# Reshaping a Nanobody Surface Against the HPr-like Protein Crh

The target is Crh, an HPr-like protein from Bacillaceae that takes part in regulating carbon use. The binder is a nanobody, numbered sequentially along its chain rather than by an antibody scheme.

Target sequence: MVEKTVVVGVEPGLQASAAAGFVQKANSFAAEIFLEKNNRRVNAKSIMGLLSLAVASGETVTLIGDGADDQAGIDALTAFLTEPTKV

Starting binder sequence: QVQLQESGGGLVQAGGSLRLSCAASGSTFSALAFGWYRQAPGKLRELVAAIGRSGSTFYADSVKGRFTISRDNAKNTVYLQMNSLKAEDTAVYYCNANGFRGDEYAQYWGQGTQVTVSS

The predicted pose of the binder on its target:
């Protein structure tokens, strides 16, 4: 199990295409992956879960990975969350 | 506890338009994210469109440019405007709400409304 706290750098946050891209990347890993904000946790592989959290740029979130490729998954999603606006 | 009631389904000719409504009750509407799913006979239920708490939208590639999801927080209602309808859009359409009861994630589903597109 891997747990990492990340400050969200993507603008304006995890919404629209950014949310879709995040979920798509999370689904490429076999590990279970969760995203947590303010004690509220959702499955990172669920677009509806992400949209219900309403994660904005500059907010602090926690990534939780559990499975064979959990470290790789958390590293990839950390990079996604911290990279400047792309695509 | 949230209750969802879909309406606006029916029979329409290909190329036509239809607007689905989803009335929500039992919780603070503005704290919920909403999605429209559809399921055709023999197929898996698929997400068609979603709208977040901030009004951010998502669309499946198969409906992008033809369908528009919107929400009216004053009326506690979510809409799906469906334009340029095709036979392959025929399905039962379900409203879905997602939110939190305290810190606990919760999902809610409507009963579904039938949309049939004739050629």
């Amino acid at each position: 199990m891997v747990e990492k706290t990340v400050v969200v750098g993507v603008e304006p946050g995890l919404q629209a295409s950014a949310a879709a891209g995040f979920v798509q990347k999370a689904n490429s890993f076999a590990a279970e992956i969760f995203l947590e904000k303010n004690n509220r946790r959702v499955n990172a592989k669920s677009i509806m879960g992400l949209l219900s959290l309403a994660v904005a740029s500059g907010e602090t979130v926690t990534l939780i990975g559990d499975g064979a490729d959990d470290q790789a998954g958390i590293d990839a999603l950390t990079a996604f969350l911290t990279e400047p606006t792309k695509v | 506890q949230v209750q969802l009631q879909e309406s606006g389904g029916g029979l329409v000719q290909a190329g036509g338009s239809l607007r689905l409504s989803c009335a929500a009750s039992g919780s603070t509407f503005s704290a919920l994210a909403f999605g429209w799913y559809r399921q055709a006979p023999g197929k898996l239920r698929e997400l068609v469109a979603a709208i977040g708490r901030s009004g951010s939208t998502f669309y499946a590639d198969s409906v992008k440019g033809r369908f528009t999801i919107s929400r009216d927080n004053a009326k506690n209602t979510v809409y799906l405007q469906m334009n340029s309808l095709k036979a392959e859009d025929t399905a039962v359409y379900y409203c879905n709400a997602n939110g939190f009861r305290g810190d606990e994630y919760a999902q809610y589903w409507g009963q579904g409304t039938q949309v049939t597109v004739s050629s």

Every structure and binding effect described here is a computer prediction; nothing has been measured in a laboratory.

In the starting model, the binder sits on a mostly greasy patch of the target. At its centre is the helical stretch I47 to L53, where M48, L51 and L53 offer hydrophobic surface and S52 a small polar spot. To one side lie Q15, A16 and A20; to the other, the strand residues R40 and V42, with N39 close by. The binder's CDR2 covers the first side and its CDR3 the second, while A33 in CDR1 rests on L51 and S52.

Each variant below is compared with the current lead, the best design so far. The starting design is the first lead. Before reading each outcome, try to guess it.

## 1. Positions 34, 54 and 98

The substitutions are F to A at position 34 (CDR1), S to K at position 54 (CDR2) and N to D at position 98 (CDR3). In the lead, F34 only grazes the target's M48, S54 hydrogen-bonds to Q15, and N98 packs against M48.

Outcome for this variant: a binder likely far looser than the current lead, which stays in place. The model finds no reliable placement for it, so there are no new contacts to read. One possible reason is that D98 would put a negative charge beside hydrophobic M48, but the three substitutions cannot be separated.

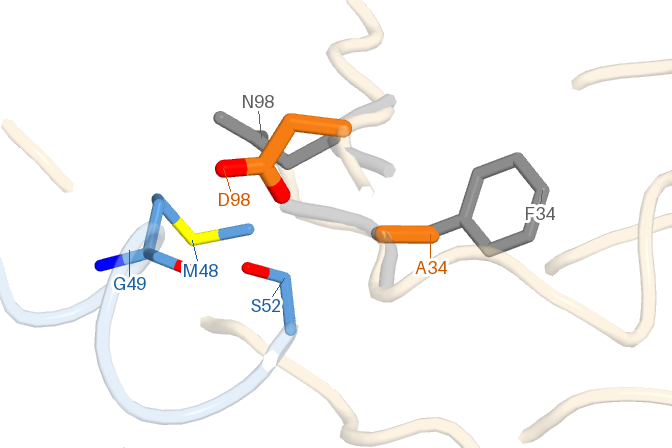
N to D at position 98 and F to A at position 34, near target residues M48, G49 and S52, with the old side chains gray, the new ones orange and the target's residues blue. The close-ups each come from a single predicted structure, whose polar contacts are dashed; a bond that most other predictions lack is treated as absent in the text.

## 2. Positions 52, 58 and 99

Here G becomes A at position 52 (CDR2), F becomes Y at position 58 (CDR2) and G becomes L at position 99 (CDR3). F58 packs on the target's A20 and I47. The two glycines make only slight contact, G52 with L51 and G99 with S52.

The short version for this trio: likely much worse binding, and the lead is unchanged. The predicted complex is too uncertain to show what the new residues touch. Y58 would bring a polar hydroxyl to a greasy spot, which may contribute, though any of the three could be responsible.

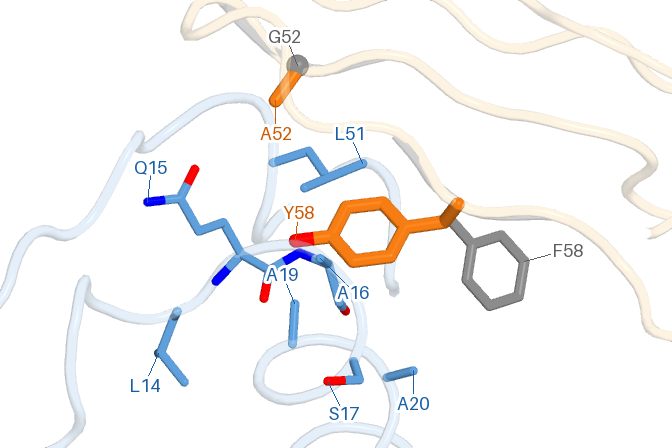
F to Y at position 58 and G to A at position 52, near target residues Q15, A16, A20 and L51.

## 3. Positions 34, 99 and 105

This variant combines F to T at position 34, G to P at position 99 and Y to G at position 105 (CDR3). F34 and G99 lie at the margins of M48 and S52. Y105 does more: it packs on V42 and G49, and its side chain hydrogen-bonds to the backbone of G49.

Versus the current lead, this variant is predicted to bind far worse, so it is set aside. No dependable binding arrangement emerges. Glycine at 105 has no side chain to cover V42, a plausible part of the loss, but not one the combination can prove.

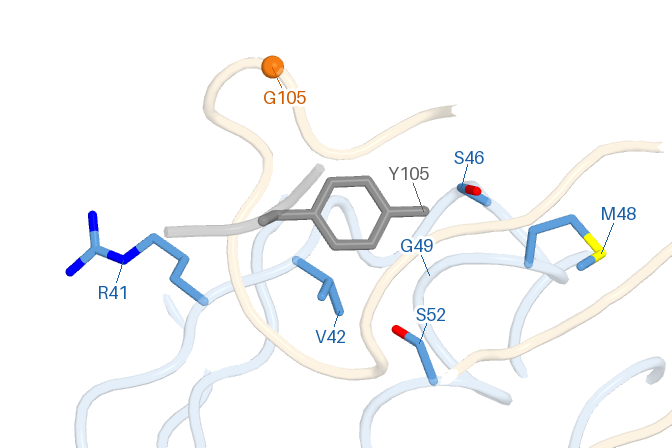
Y to G at position 105, near target residues V42, M48, G49 and S52.

## 4. Positions 56, 58 and 105

The substitutions are S to G at position 56 (CDR2), F to V at position 58 and Y to N at position 105. S56 packs on the target's Q15 and hydrogen-bonds to the backbone of A16. F58 covers A20 and I47, and Y105 has the V42 and G49 contacts described above.

Once these three substitutions are made, the interaction with the target is predicted to be strengthened, and this variant becomes the current lead. G56 now only brushes A16, V58 packs on A16 and A20, and N105 keeps V42 but gives up G49. Unchanged N98 gains packing and a hydrogen bond with S52. Smaller side chains may suit this surface better, though the credit is shared.

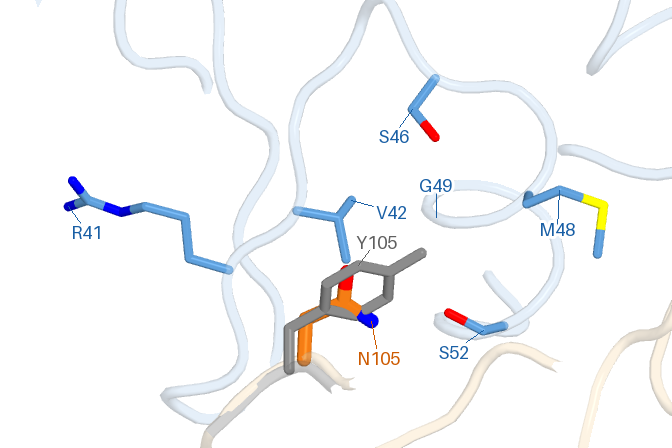
Y to N at position 105, near target residues V42, M48, G49 and S52.

## 5. Positions 35 and 52

Into the new lead go G to Y at position 35 (CDR1) and G to N at position 52. Both glycines sit close to the target without doing much there, G35 beside M48 and G52 beside L51.

Outcome for this variant: a binder likely far looser than the current lead, which carries on. The model cannot settle how the pair would sit. A large tyrosine in place of glycine may crowd the area near M48, but N52 changes at the same time.

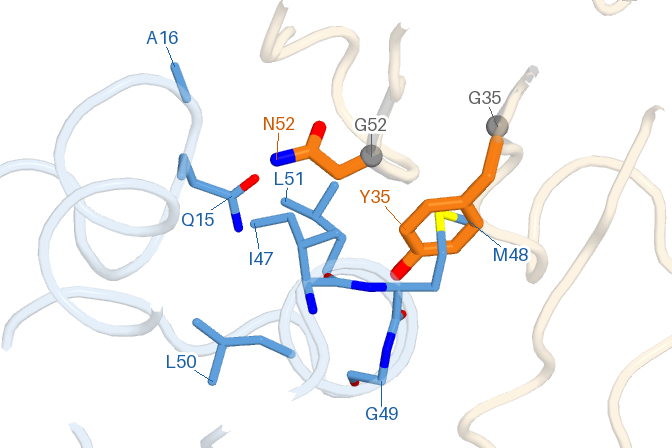
G to Y at position 35 and G to N at position 52, near target residues A16, I47, M48 and L51.

## 6. Positions 35, 98 and 100

This variant has G to F at position 35, N to H at position 98 and F to E at position 100 (CDR3). G35 barely meets M48. N98 packs on M48 and S52 and hydrogen-bonds to S52. F100 has the widest reach, packing on R40, V42, S52 and L53.

The short version for this variant: likely much worse binding, with the lead retained. Its position on the target is left unresolved. E100 would replace a broad aromatic surface with a charged chain next to V42 and L53, a likely cost even with R40 nearby, though not an isolated one.

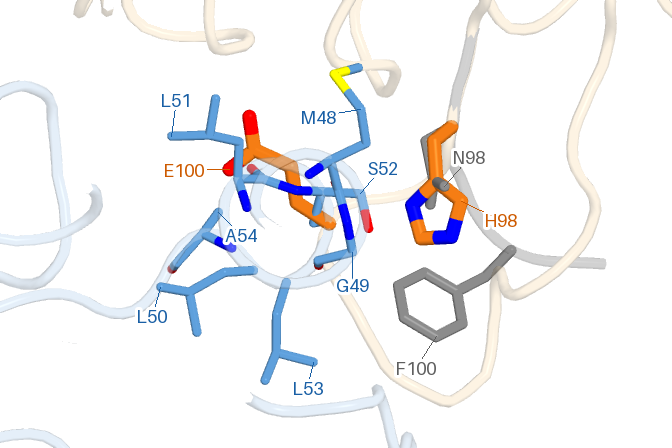
F to E at position 100 and N to H at position 98, near target residues M48, S52 and L53.

## 7. Positions 50, 53 and 56

Three CDR2 residues change: A to Q at position 50, R to N at position 53 and G to I at position 56. A50 lightly touches M48 and L51, R53 packs on S52 and A54, and G56 skims A16.

Versus the current lead, this variant is predicted to bind far worse, and the lead holds. The binder now docks differently. The Q50 side chain hydrogen-bonds to the backbones of K45 and I47 and packs on I47, N53 packs on M48, and I56 packs on I47 and L51. These contacts look respectable, so they do not explain the drop.

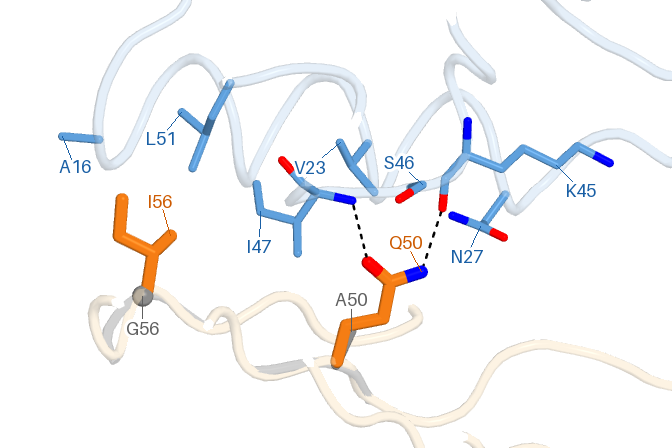
A to Q at position 50 and G to I at position 56, near target residues A16, K45, I47 and L51, with the old binder laid onto the new pose.

## 8. Position 56

A single substitution this time: G to K at position 56, where glycine makes only marginal contact with the target's A16.

Once K is in place, the interaction with the target is predicted to be severely undermined, and the lead remains. No trustworthy pose survives. With nothing else altered, the loss belongs to this substitution. A long, charged side chain probably fits poorly where glycine leaves room.

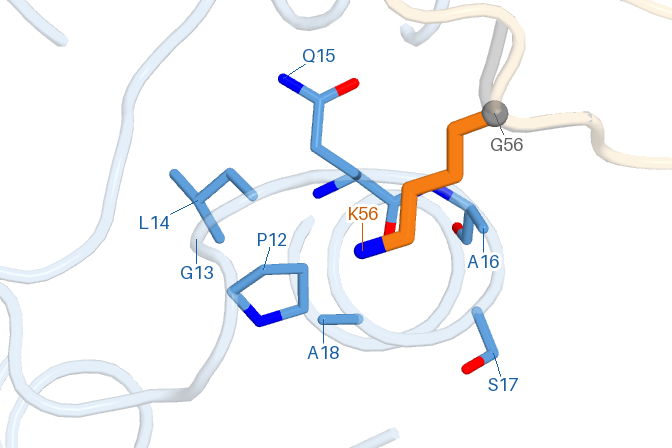
G to K at position 56, near target residues G13, Q15, A16 and S17.

## 9. Positions 52 and 54

The pair is G to D at position 52 and S to A at position 54. G52 sits at the edge of L51, and S54 hydrogen-bonds to Q15.

Outcome for this variant: a binder likely far looser than the current lead, which is kept. D52 packs on L51, A54 hardly meets Q15, and the unchanged D103 loses its packing on N39. Placing a charge against hydrophobic L51 may be part of the problem, but the two substitutions are not separated.

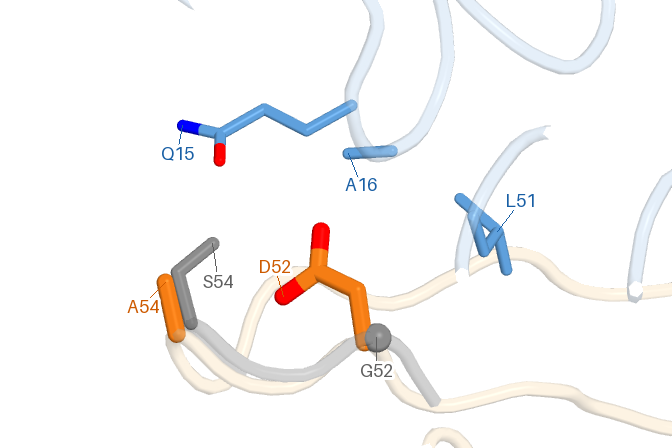
G to D at position 52 and S to A at position 54, near target residues Q15, A16 and L51.

## 10. Positions 99 and 102

Two CDR3 glycines change: G to T at position 99 and G to D at position 102. G99 lies at the fringe of S52, while G102 uses its backbone to hydrogen-bond to R40.

The short version for this pair: likely much worse binding, so the lead stands. The prediction gives no firm picture of the complex. Glycine allows backbone shapes that other residues resist, so the loop may no longer hold its form; which position matters more is unknown.

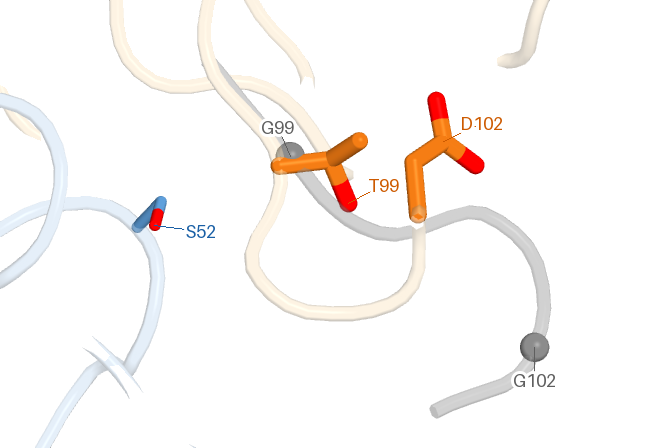
G to D at position 102 and G to T at position 99, near target residue S52.

## 11. Position 54

Only S to N at position 54 is made. The serine hydrogen-bonds to the target's Q15.

Versus the current lead, this variant is predicted to bind about equally well, and the lead is not replaced. N54 packs on Q15 in place of the hydrogen bond. One polar side chain seems able to stand in for another here.

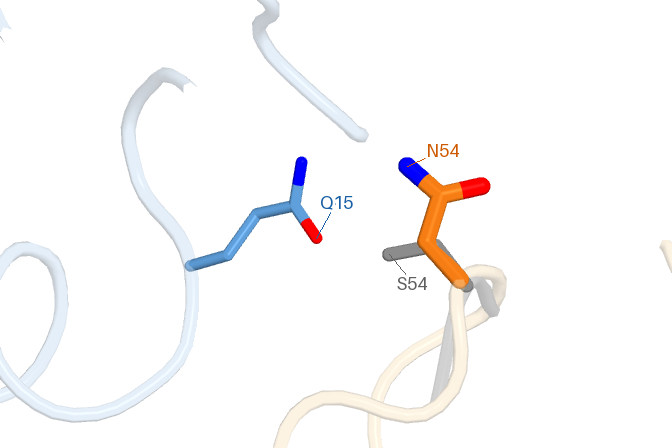
S to N at position 54, near target residue Q15.

## 12. Positions 35, 53 and 54

The substitutions are G to T at position 35, R to E at position 53 and S to Y at position 54. G35 is a near neighbour of M48, R53 packs on S52 and A54, and S54 hydrogen-bonds to Q15.

Once these are made, the interaction with the target is predicted to be severely undermined, leaving the lead as it was. Where the variant would sit is unclear. Y54 is much bulkier than serine and may not fit beside Q15, but its share of the loss cannot be measured here.

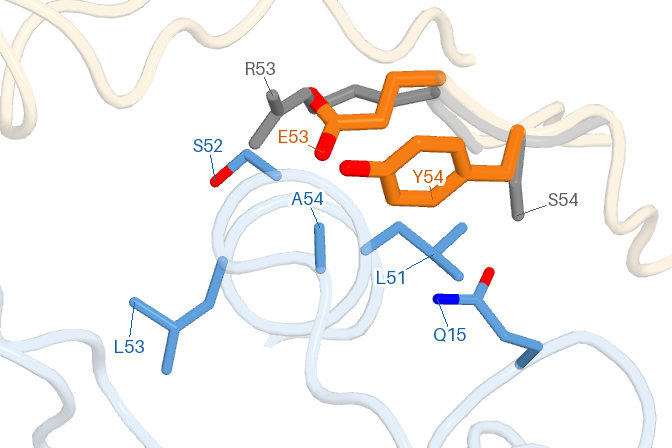
R to E at position 53 and S to Y at position 54, near target residues Q15, L51, S52 and A54.

## 13. Position 35

G to Y at position 35 now appears alone. The glycine makes slight contact with M48.

Outcome for this variant: a binder likely far looser than the current lead, which is unchanged. Again the model offers no stable arrangement. This isolates the effect of tyrosine at 35, and its bulk is the simplest explanation.

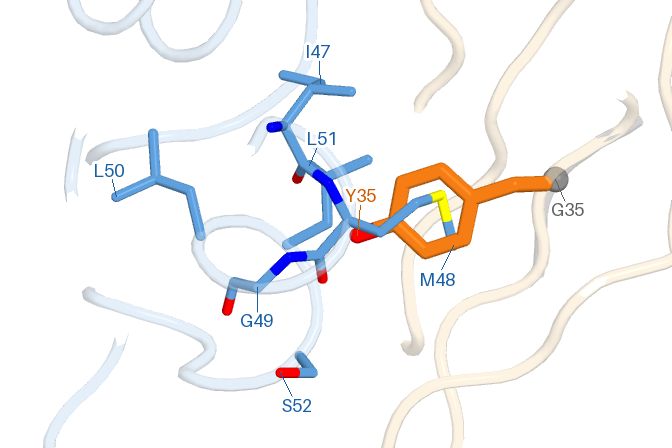
G to Y at position 35, near target residues I47, M48, L51 and S52.

## 14. Positions 51 and 103

The pair is I to Y at position 51 (CDR2) and D to N at position 103 (CDR3). I51 grazes L51 of the target, and D103 packs on N39.

The short version for this pair: likely no real change, so the lead continues. Y51 has no lasting contact, while N103 packs on both N39 and R40. The backbone of R53 gains a hydrogen bond with the backbone of L51, but R53 no longer packs on S52. These gains and losses may roughly cancel.

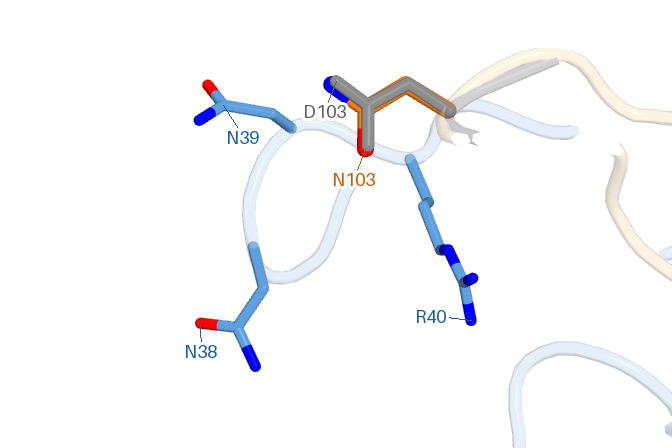
D to N at position 103, near target residues N38, N39 and R40.

## 15. Position 98

N to T at position 98 is the only substitution. The asparagine packs on M48 and S52 and hydrogen-bonds to S52.

Versus the current lead, this variant is predicted to bind better, and it takes over as lead. T98 keeps the packing on both residues but not the hydrogen bond; N105 now makes one to S52 instead. Threonine's methyl group may suit M48 better than asparagine's fully polar end.

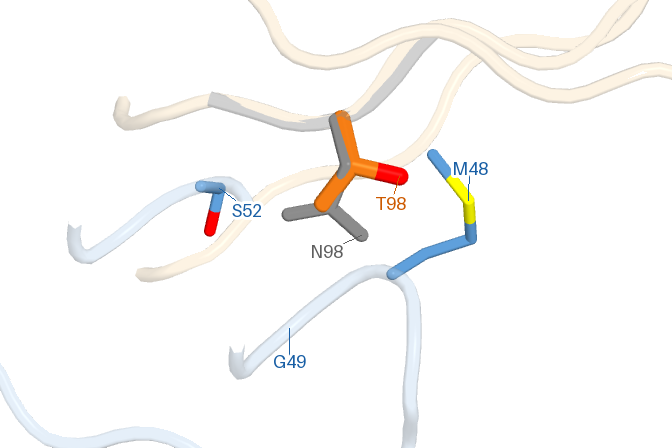
N to T at position 98, near target residues M48, G49 and S52.

## 16. Positions 53 and 106

The substitutions are R to L at position 53 and A to V at position 106 (CDR3). R53 packs on S52 and A54 and hydrogen-bonds to the backbone of S52, but its positive charge lies close to that of R40. A106 has no steady contact with the target.

Once both are made, the interaction is predicted to be strengthened, and this variant becomes the lead. L53 still packs on S52, and V106 still touches nothing steadily. Relief from the like charge near R40 is a reasonable explanation, but the contribution of V106 is unknown.

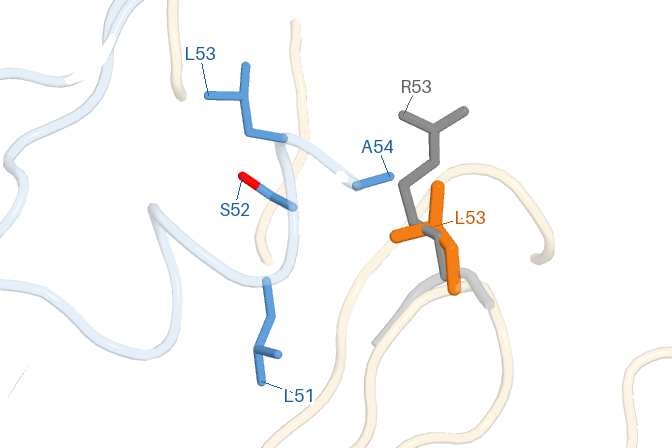
R to L at position 53, near target residues L51, S52, L53 and A54.

## The resulting design

The last lead is the best design overall, predicted to bind far better than the starting one.

Final binder sequence: QVQLQESGGGLVQAGGSLRLSCAASGSTFSALAFGWYRQAPGKLRELVAAIGLSGGTVYADSVKGRFTISRDNAKNTVYLQMNSLKAEDTAVYYCNATGFRGDENVQYWGQGTQVTVSS

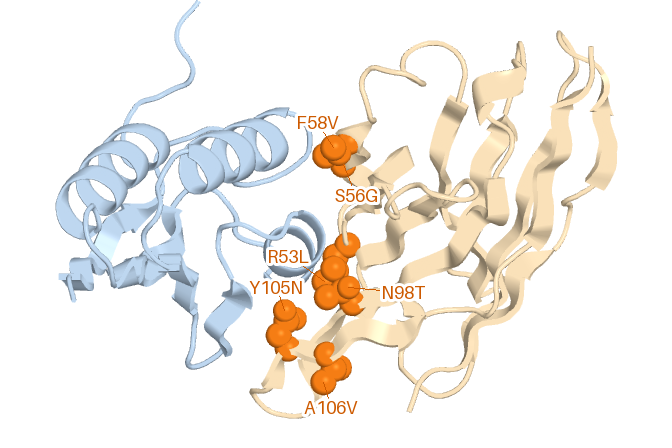
The whole final complex, with the target pale blue, the binder pale orange and the side chains that differ from the start shown as orange spheres.

## What this target wants from a binder

The predictions favor a compact, largely uncharged surface over the target's helix, flanked by CDR3 contacts to R40 and V42. F100 reaches furthest, across R40, V42, S52 and L53, and an aromatic residue looks worth keeping there; glutamate was tried only in company. A33, on L51 and S52, and Y37 and N96, both on M48, also support the interface but were never varied.

At 98, a small, uncharged side chain that can pack on M48 and S52 is favored: threonine helps by itself, while aspartate and histidine appear only in losing combinations. At 53, leucine is preferable to a positive charge near R40, with the caveat that V106 arrived alongside it. Valine at 58, against A16 and A20, and asparagine at 105, against V42 and S52, both belong to the favored design, but they came in together with G56.

Small residues matter where space seems short. Tyrosine at 35 and lysine at 56 are each predicted to be very damaging alone, so glycine is the safer choice at both. Glycines 52, 99 and 102 also look best left alone, though they were changed only in combinations. G102 supplies a backbone hydrogen bond to R40.

Some positions are more forgiving. At 54, serine and asparagine perform alike beside Q15, while lysine, alanine and tyrosine appear only in losing groups. At 103, aspartate or asparagine can pack on N39, judging from a paired change. Above all, the predictions favor fit over contact count: a variant can gain contacts in a new pose and still be expected to bind far worse.